The target is a bacterial response regulator.

Target sequence: MARILVIDDENGVRSMLTRLLTHHGHSVRSEPNGKHISEVMEEFAPDLVITDIIMPETDGLETINRLREEYPQVRIIAISGGGLQVSMDHLPMARMLGAELTLSKPIDNEKLLQAVEIVTSD

Starting minibinder sequence: SSSESEEEREARRVRREFNLLMQAYRRHKRKAKKGSSPEVEEVLQVMRELLRNAPIPPEFRRELLKELAKEVAGDPRLKRHLERILNE

The two are predicted to dock like this:
């Protein structure tokens, strides 16, 4: 069991991920962006953040970098969507900024659960 | 407000991404025992691709390369990486 923060601007993705991860025994909080990340981190204290890297109001890459700087123990999975900006290989940037694993949309449930298992086990 | 040109939007995005990668570079460099590590090399490779491929004005690209050159000035391996970027 892990405490998981999901950040994605799409309501359907947040709902699907919340339902999937909760069904598998995790405690989940979701946010539409990283604007209030410091407050969320202090309130929820997640073990893992799963964040989309392309969001209209907030750069997911900035969120990853900020998490790595301010919360060095939290684990990070980055998700990339199929947009014009994603086609420029932002997944390598996410990895260099601190994401441990990266996944592409559309999200495969089994791959997501495997990624969560990998980053939450030691 | 007036719409931002695509060129201006791209320059702002590239500056932001460059700054983020520079912070990652410094973070990994601090952890490296010899001043370099596989992670440091990877960050420089990602920075090279950003600067090489970005649709930005040549003077802006040159400014970013100058900032990077100052940061790596004391490390011959990292300097060779930068020289490869400059020669491509």
């Amino acid at each position: 069991m892990a405490r998981i923060l999901v950040i994605d601007d799409e309501n359907g993705v947040r709902s699907m991920l919340t339902r999937l991860l909760t069904h598998h025994g995790h405690s989940v909080r979701s946010e539409p962006n990283g604007k209030h990340i410091s407050e969320v981190m202090e309130e929820f204290a997640p073990d893992l953040v799963i964040t989309d890297i392309i969001m209209p109001e907030t750069d997911g890459l900035e969120t990853i970098n900020r998490l790595r700087e301010e919360y060095p123990q939290v684990r990070i999975i980055a998700i990339s969507g199929g947009g014009l900006q994603v086609s420029m290989d932002h997944l390598p940037m996410a990895r260099m900024l601190g994401a441990e694993l990266t996944l592409s949309k559309p999200i495969d449930n089994e791959k997501l659960l495997q990624a969560v298992e990998i980053v939450t086990s030691d | 407000s007036s719409s931002e040109s695509e060129e201006e939007r791209e320059a702002r995005r590239v500056r932001r991404e460059f700054n983020l990668l520079m912070q990652a570079y410094r973070r990994h460099k601090r952890k490296a025992k010899k001043g370099s590590s596989p992670e440091v090399e990877e960050v420089l490779q990602v920075m090279r691709e950003l600067l090489r491929n970005a649709p930005i004005p040549p003077e802006f690209r040159r400014e970013l390369l100058k900032e990077l050159a100052k940061e790596v000035a004391g490390d011959p391996r990292l300097k060779r990486h930068l020289e490869r970027i400059l020669n491509e």

All structures and outcomes described here are model predictions, and none has been checked by experiment.

The first mutant combined R13Y, L21E and R27K in the binder's first helix. R13 had rested against target Q85, and L21 against target M93. R27 had lain along target R68 and E69, forming a salt bridge with E69 and hydrogen bonds to N65 and the L97 backbone. These mutations were expected to weaken the complex greatly relative to the starting design, which remained the current lead. The mutant could not be placed reliably on the target. Burying a charge beside methionine or losing arginine's branched hydrogen-bonding group could each be costly, but the effects were not separated.

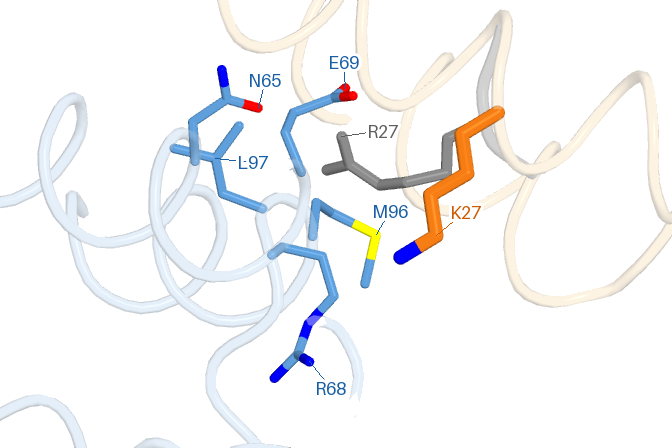
R27K overlaid on the earlier design's pose near target N65, R68, E69, M96 and L97, with the old side chain gray, the new one orange and target residues blue. Throughout, dashed lines are the polar contacts of just the one model drawn; the description keeps to bonds found in a majority of the models.

E42K and L50T altered the second helix, where E42 had leaned on target M96 and L50 had grazed target M93. Due to this pair, the predicted interaction was undermined, and the lead stood. The binding mode became uncertain, perhaps because of the charge reversal, or because threonine is less hydrophobic and less suited to a helix than leucine.

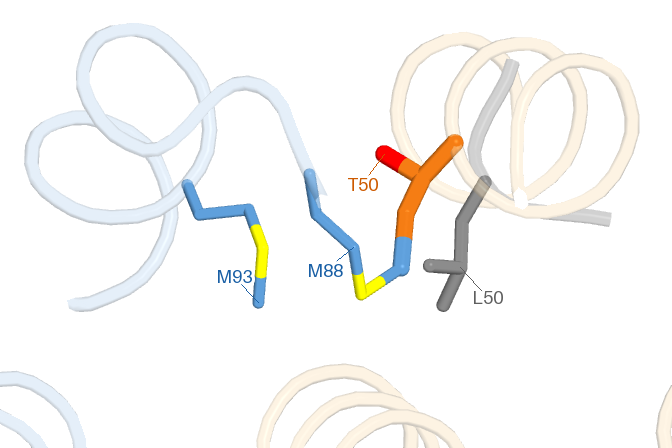
L50T with target M88 and M93.

R27Q, on its own, replaced the arginine that had engaged target N65, R68, E69 and the L97 backbone. This mutant's predicted grip was far looser than the current lead's, and it was set aside. No dependable pose emerged. Glutamine can still form hydrogen bonds, but it is shorter and uncharged, so the site probably needed arginine's reach and its pairing with E69.

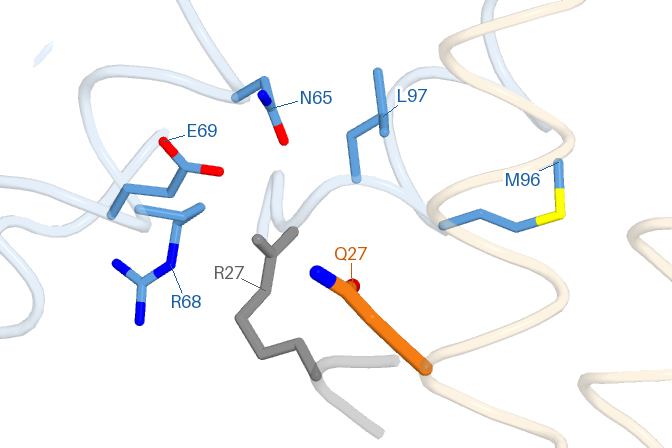
R27Q with target N65, R68, E69, M96 and L97.

K31A came together with V46L. K31 had made no lasting target contact, while V46, in the second helix, had sat against target M93 and M96. The pair was expected to strengthen the complex greatly, and this mutant became the current lead. A31 stayed clear of the target, and L46 met P92 and M96. Elsewhere, binder R16 gained contact with target D59, binder E39 reached target M96, and binder E42 formed a salt bridge with target R95. Leucine's extra reach plausibly suited the nonpolar patch, though both mutations also favor a helix and neither was tested alone.

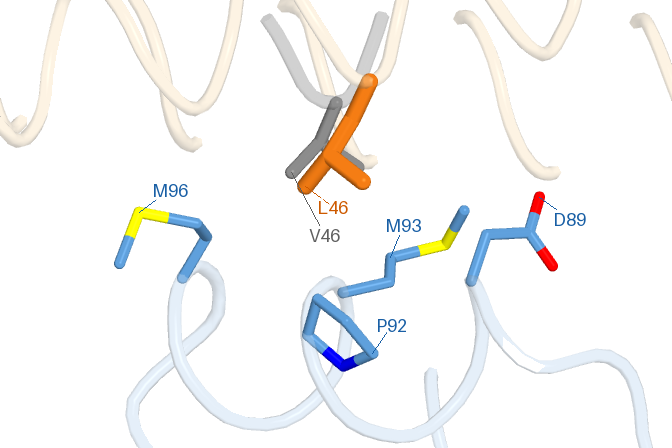
V46L with target D89, P92, M93 and M96.

The next mutant carried E17I, L21P and E39D. Binder E17 had hydrogen-bonded to target H90 and, like L21, touched target M93, while E39 had touched target M96. With these mutations, the modelled interaction was severely undermined, so none was kept. The binder's position could no longer be assigned with confidence. Proline in the middle of the first helix was the obvious suspect, since it disrupts backbone hydrogen bonding, but the other changes may have contributed.

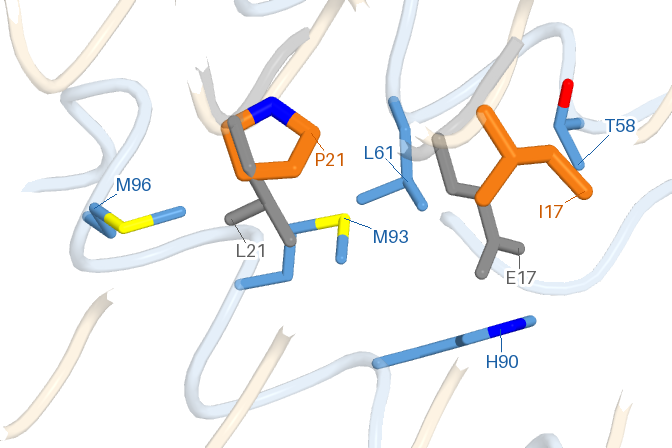
E17I and L21P with target T58, L61, H90, M93 and M96.

E17D, L21I and E42L revisited the binder residues facing target H90 and M93, and also removed the glutamate that had paired with target R95 and touched M96. The mutant's computed grip was much looser than before, and the lead was retained. There was no convincing pose to inspect. Aspartate shortens the side chain, isoleucine branches close to the backbone, and leucine cannot form a salt bridge, so any of them might have hurt.

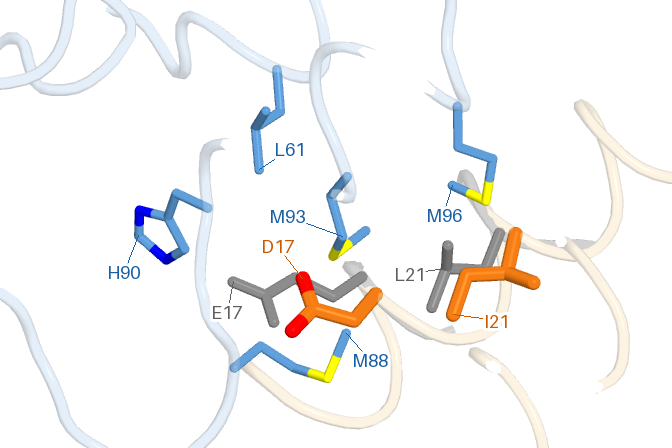
E17D and L21I with target L61, M88, H90, M93 and M96.

R16Y changed a first-helix arginine that had formed salt bridges with target D59 and E62. It was expected to weaken the complex and was not carried forward. The tyrosine still lay against both acids and hydrogen-bonded to E62. Binder L50 picked up target M88, while binder E39 lost target M96. A neutral ring was apparently a poor substitute for a positive charge beside this acidic patch.

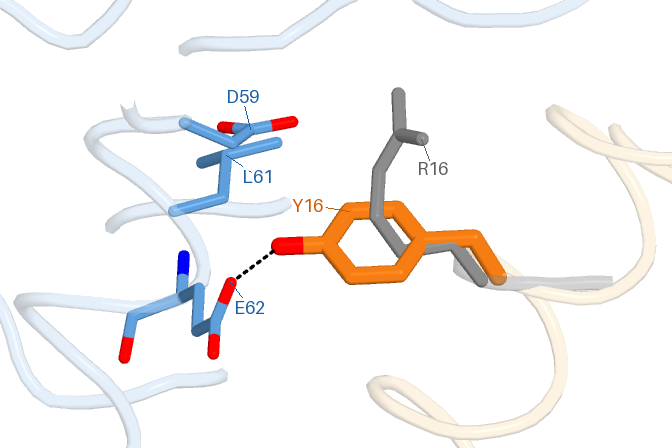
R16Y with target D59, L61 and E62.

A69R lay in the binder's third helix, where the alanine had had no steady contact with the target. Due to A69R, the predicted interaction was reinforced, making this the current lead. The arginine made no steady contact either, so the contacts did not explain the gain. An effect on the binder's own fold or overall charge was possible.

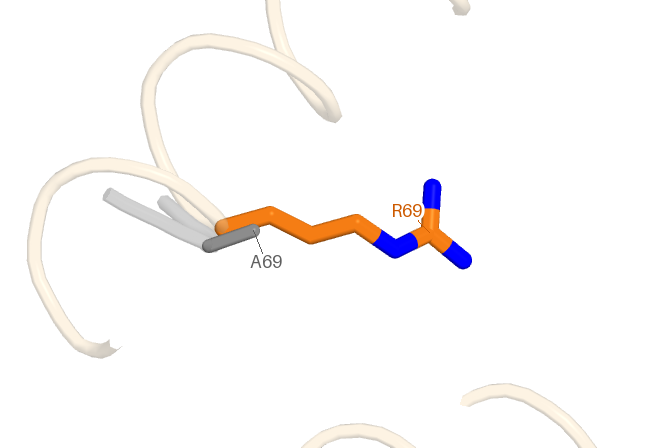
A69R, with no target residue close enough to be drawn.

Q23W, E39T and L46Q were introduced together. Binder Q23 had hydrogen-bonded to target N65, E39 had touched target M96, and L46 had covered target P92 and M96. This mutant's predicted hold was far looser, and the mutations were dropped. Its placement on the target was unreliable. A bulky ring in place of a polar contact and an amide on a hydrophobic patch both looked unfavorable, although the blame could not be divided.

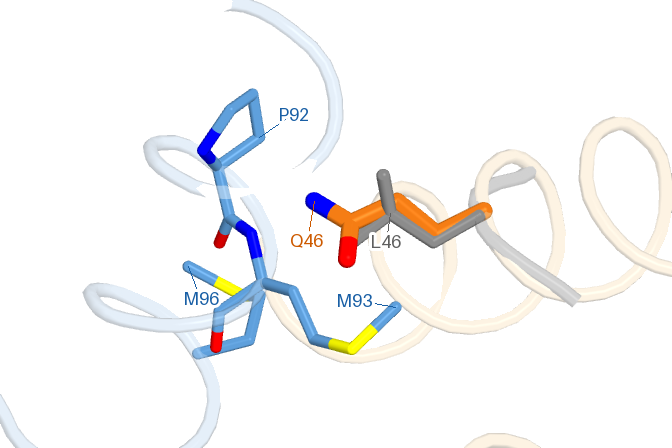
L46Q overlaid on the earlier design's pose, with target P92, M93 and M96.

E17L changed a glutamate whose contact in the current lead was with target M93. It was expected to leave the complex essentially unchanged and was not adopted at this point. The leucine only brushed target L61 and M93, while binder L46 gained contact with M93. Position 17 seemed not to need its charge, but to gain little from leucine alone.

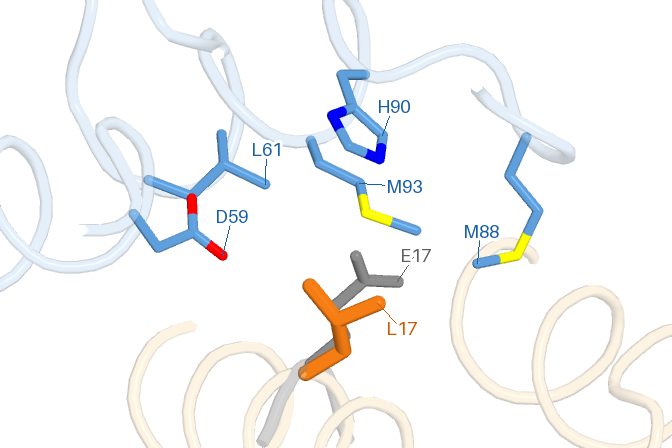
E17L with target D59, L61, M88, H90 and M93.

V43I, Q45G and E49D all fell in the second helix, and of the original residues only V43 had consistently touched the target, at M96. The modelled interaction was largely undisturbed, and the lead stayed. I43 kept the M96 contact, G45 and D49 formed nothing lasting, and binder A24 came against target L97. Preserving a branched hydrophobic residue at 43 probably left the packing much as it was.

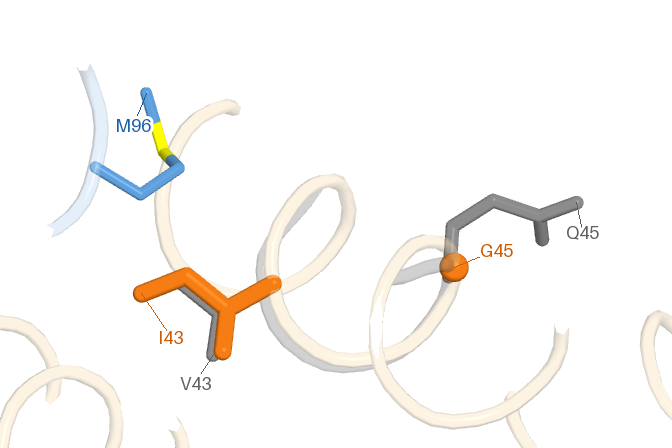
V43I and Q45G with target M96.

K33G removed a lysine from a binder loop that had made no persistent target contact. The mutant's predicted grip was neither appreciably tighter nor looser, so the lysine was kept. Glycine did not engage the target either, consistent with a loop outside the interface that tolerated extra flexibility.

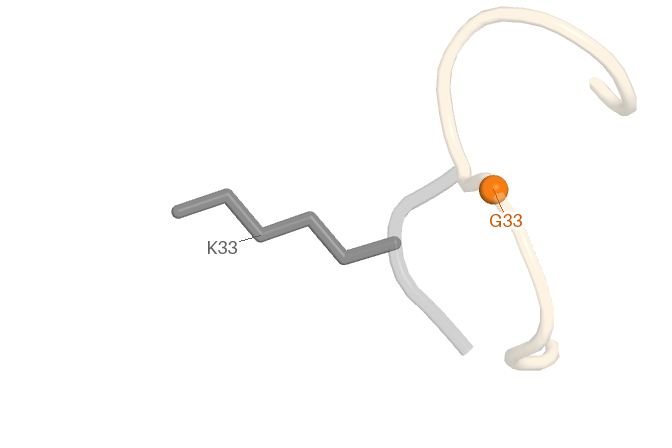
K33G, with the old binder overlaid on the new pose and no target residue close enough to be drawn.

L20I changed the first-helix leucine that had nestled among target L61, E62, N65 and L97. It was expected to weaken the complex greatly and was discarded. No well-defined pose remained. Because the two side chains are isomers, shape was the likely issue: isoleucine branches nearer the backbone, and may neither reach into this site nor sit as comfortably in the helix.

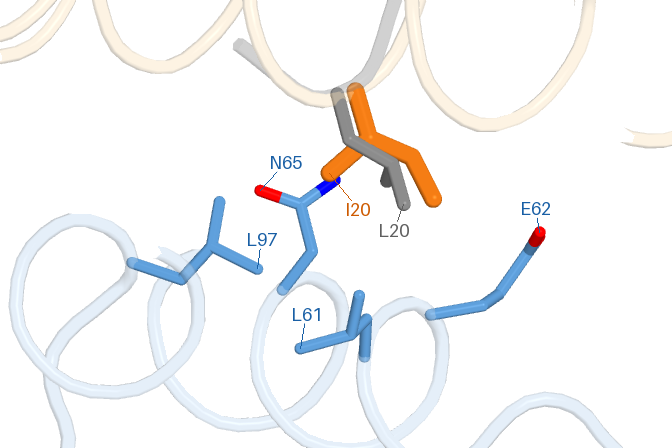
L20I with target L61, E62, N65 and L97.

R16G, L20Q and H28L spanned much of the first helix's binding face. In the current lead, R16 had paired with target D59, L20 had filled the site by target L61 and L97, and H28 had hydrogen-bonded to the backbone of target M96. Due to these mutations, the predicted interaction was badly undermined, and the lead held. The binder could not be docked with any certainty. The loss agreed with the sensitivity already seen at 16 and 20, and said little about H28 itself.

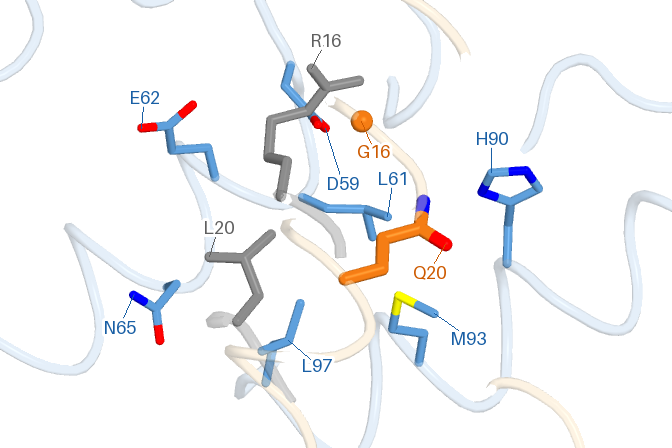
L20Q and R16G overlaid on the earlier design's pose, with target D59, L61, E62, N65, H90, M93 and L97.

E17L returned alongside M47A and E49N. E17 had touched target M93, whereas M47 and E49, in the second helix, had had no stable target contacts. This mutant's computed grip was tighter, and it became the current lead. L17 again skimmed target L61 and M93, A47 made no steady contact, and N49 hydrogen-bonded to target D89. Binder L46 extended its contacts to target D89 and M93, while binder E42 lost its salt bridge with target R95. Since E17L alone had been neutral, the gain probably involved the other mutations. A neutral amide can donate a hydrogen bond to D89 where an acid would be repelled, but M47A may also have helped.

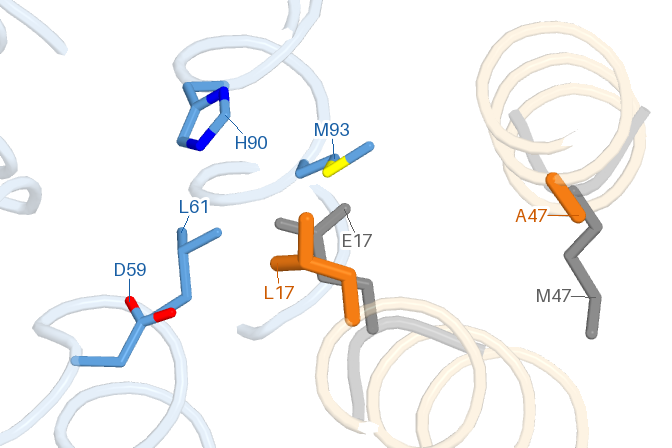
E17L and M47A with target D59, L61, H90 and M93.

P58A replaced a third-helix proline that had not steadily touched the target. It was expected to leave the complex about the same and was not taken up. Alanine likewise made no lasting contact, suggesting that the proline's rigidity mattered little to the interface.

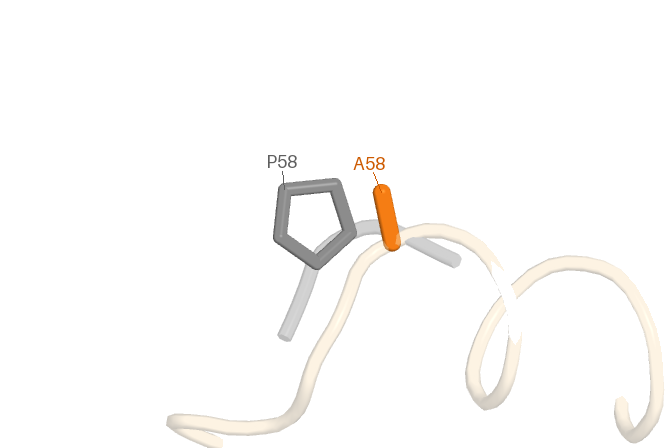
P58A, with no target residue close enough to be drawn.

E10F, L17I and L46A were then combined. Binder E10 had had no regular target contact, L17 had lightly touched target L61 and M93, and L46 had spread across target D89, P92, M93 and M96. With these changes, the predicted interaction was severely undermined, and the lead was unchanged. The pose became unreliable. Trimming L46 to alanine would plausibly leave its patch uncovered, though neither the isoleucine nor the phenylalanine could be ruled out.

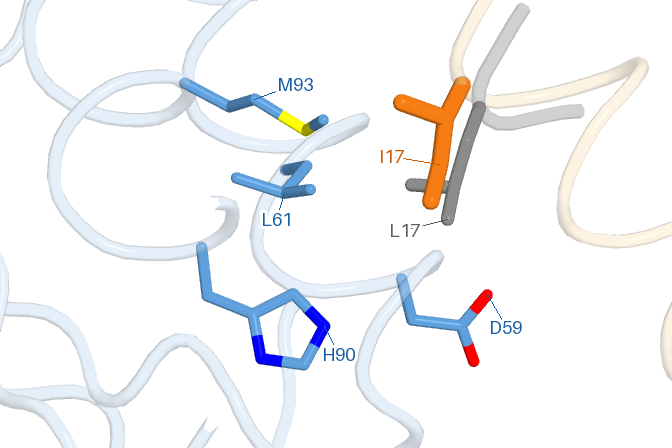
L17I with target D59, L61, H90 and M93.

The best design overall carried E17L, K31A, V46L, M47A, E49N and A69R. It was predicted to bind far better than the starting design, with a confidently modelled interface.

Final sequence: SSSESEEEREARRVRRLFNLLMQAYRRHKRAAKKGSSPEVEEVLQLARNLLRNAPIPPEFRRELLKELRKEVAGDPRLKRHLERILNE

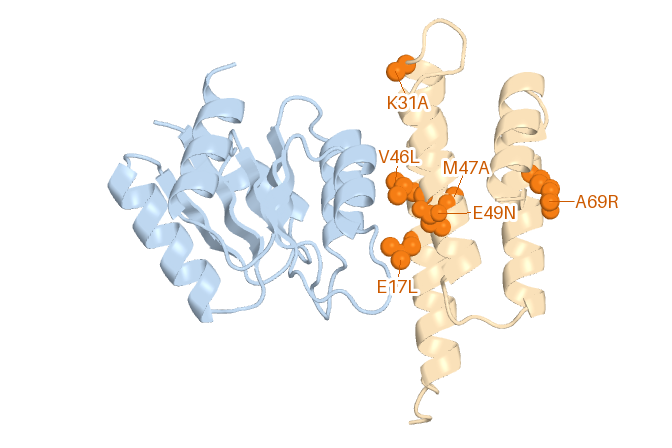
The whole final complex, with the target pale blue, the binder pale orange and side chains that differ from the start shown as orange spheres.

For this target, the predictions favored two binder helices covering a hydrophobic surface and making polar contacts around its edge. On the first helix, the clearest preferences were for leucine at 20 against target L61 and L97, arginine at 27 toward target E69, N65 and the L97 backbone, and arginine at 16 beside target D59 and E62. Binder L21 on target M93, and the hydrogen bonds from binder Q23 to target N65 and binder H28 to the target M96 backbone, persisted but were never tested singly. Position 17 accepted glutamate or leucine.

On the second helix, the favored designs had leucine at 46 over target P92, M93 and M96, valine or isoleucine at 43 flanked by E39 and E42 against target M96, and asparagine at 49 facing target D89. Those preferences came from combined mutations and were less certain, while binder R69 helped without a steady target contact. The predictions argued against neutralizing R16 or R27 and against reshaping L20 even conservatively. More tentatively, they disfavored proline within the first helix and small or polar residues in place of the leucines at 21 and 46.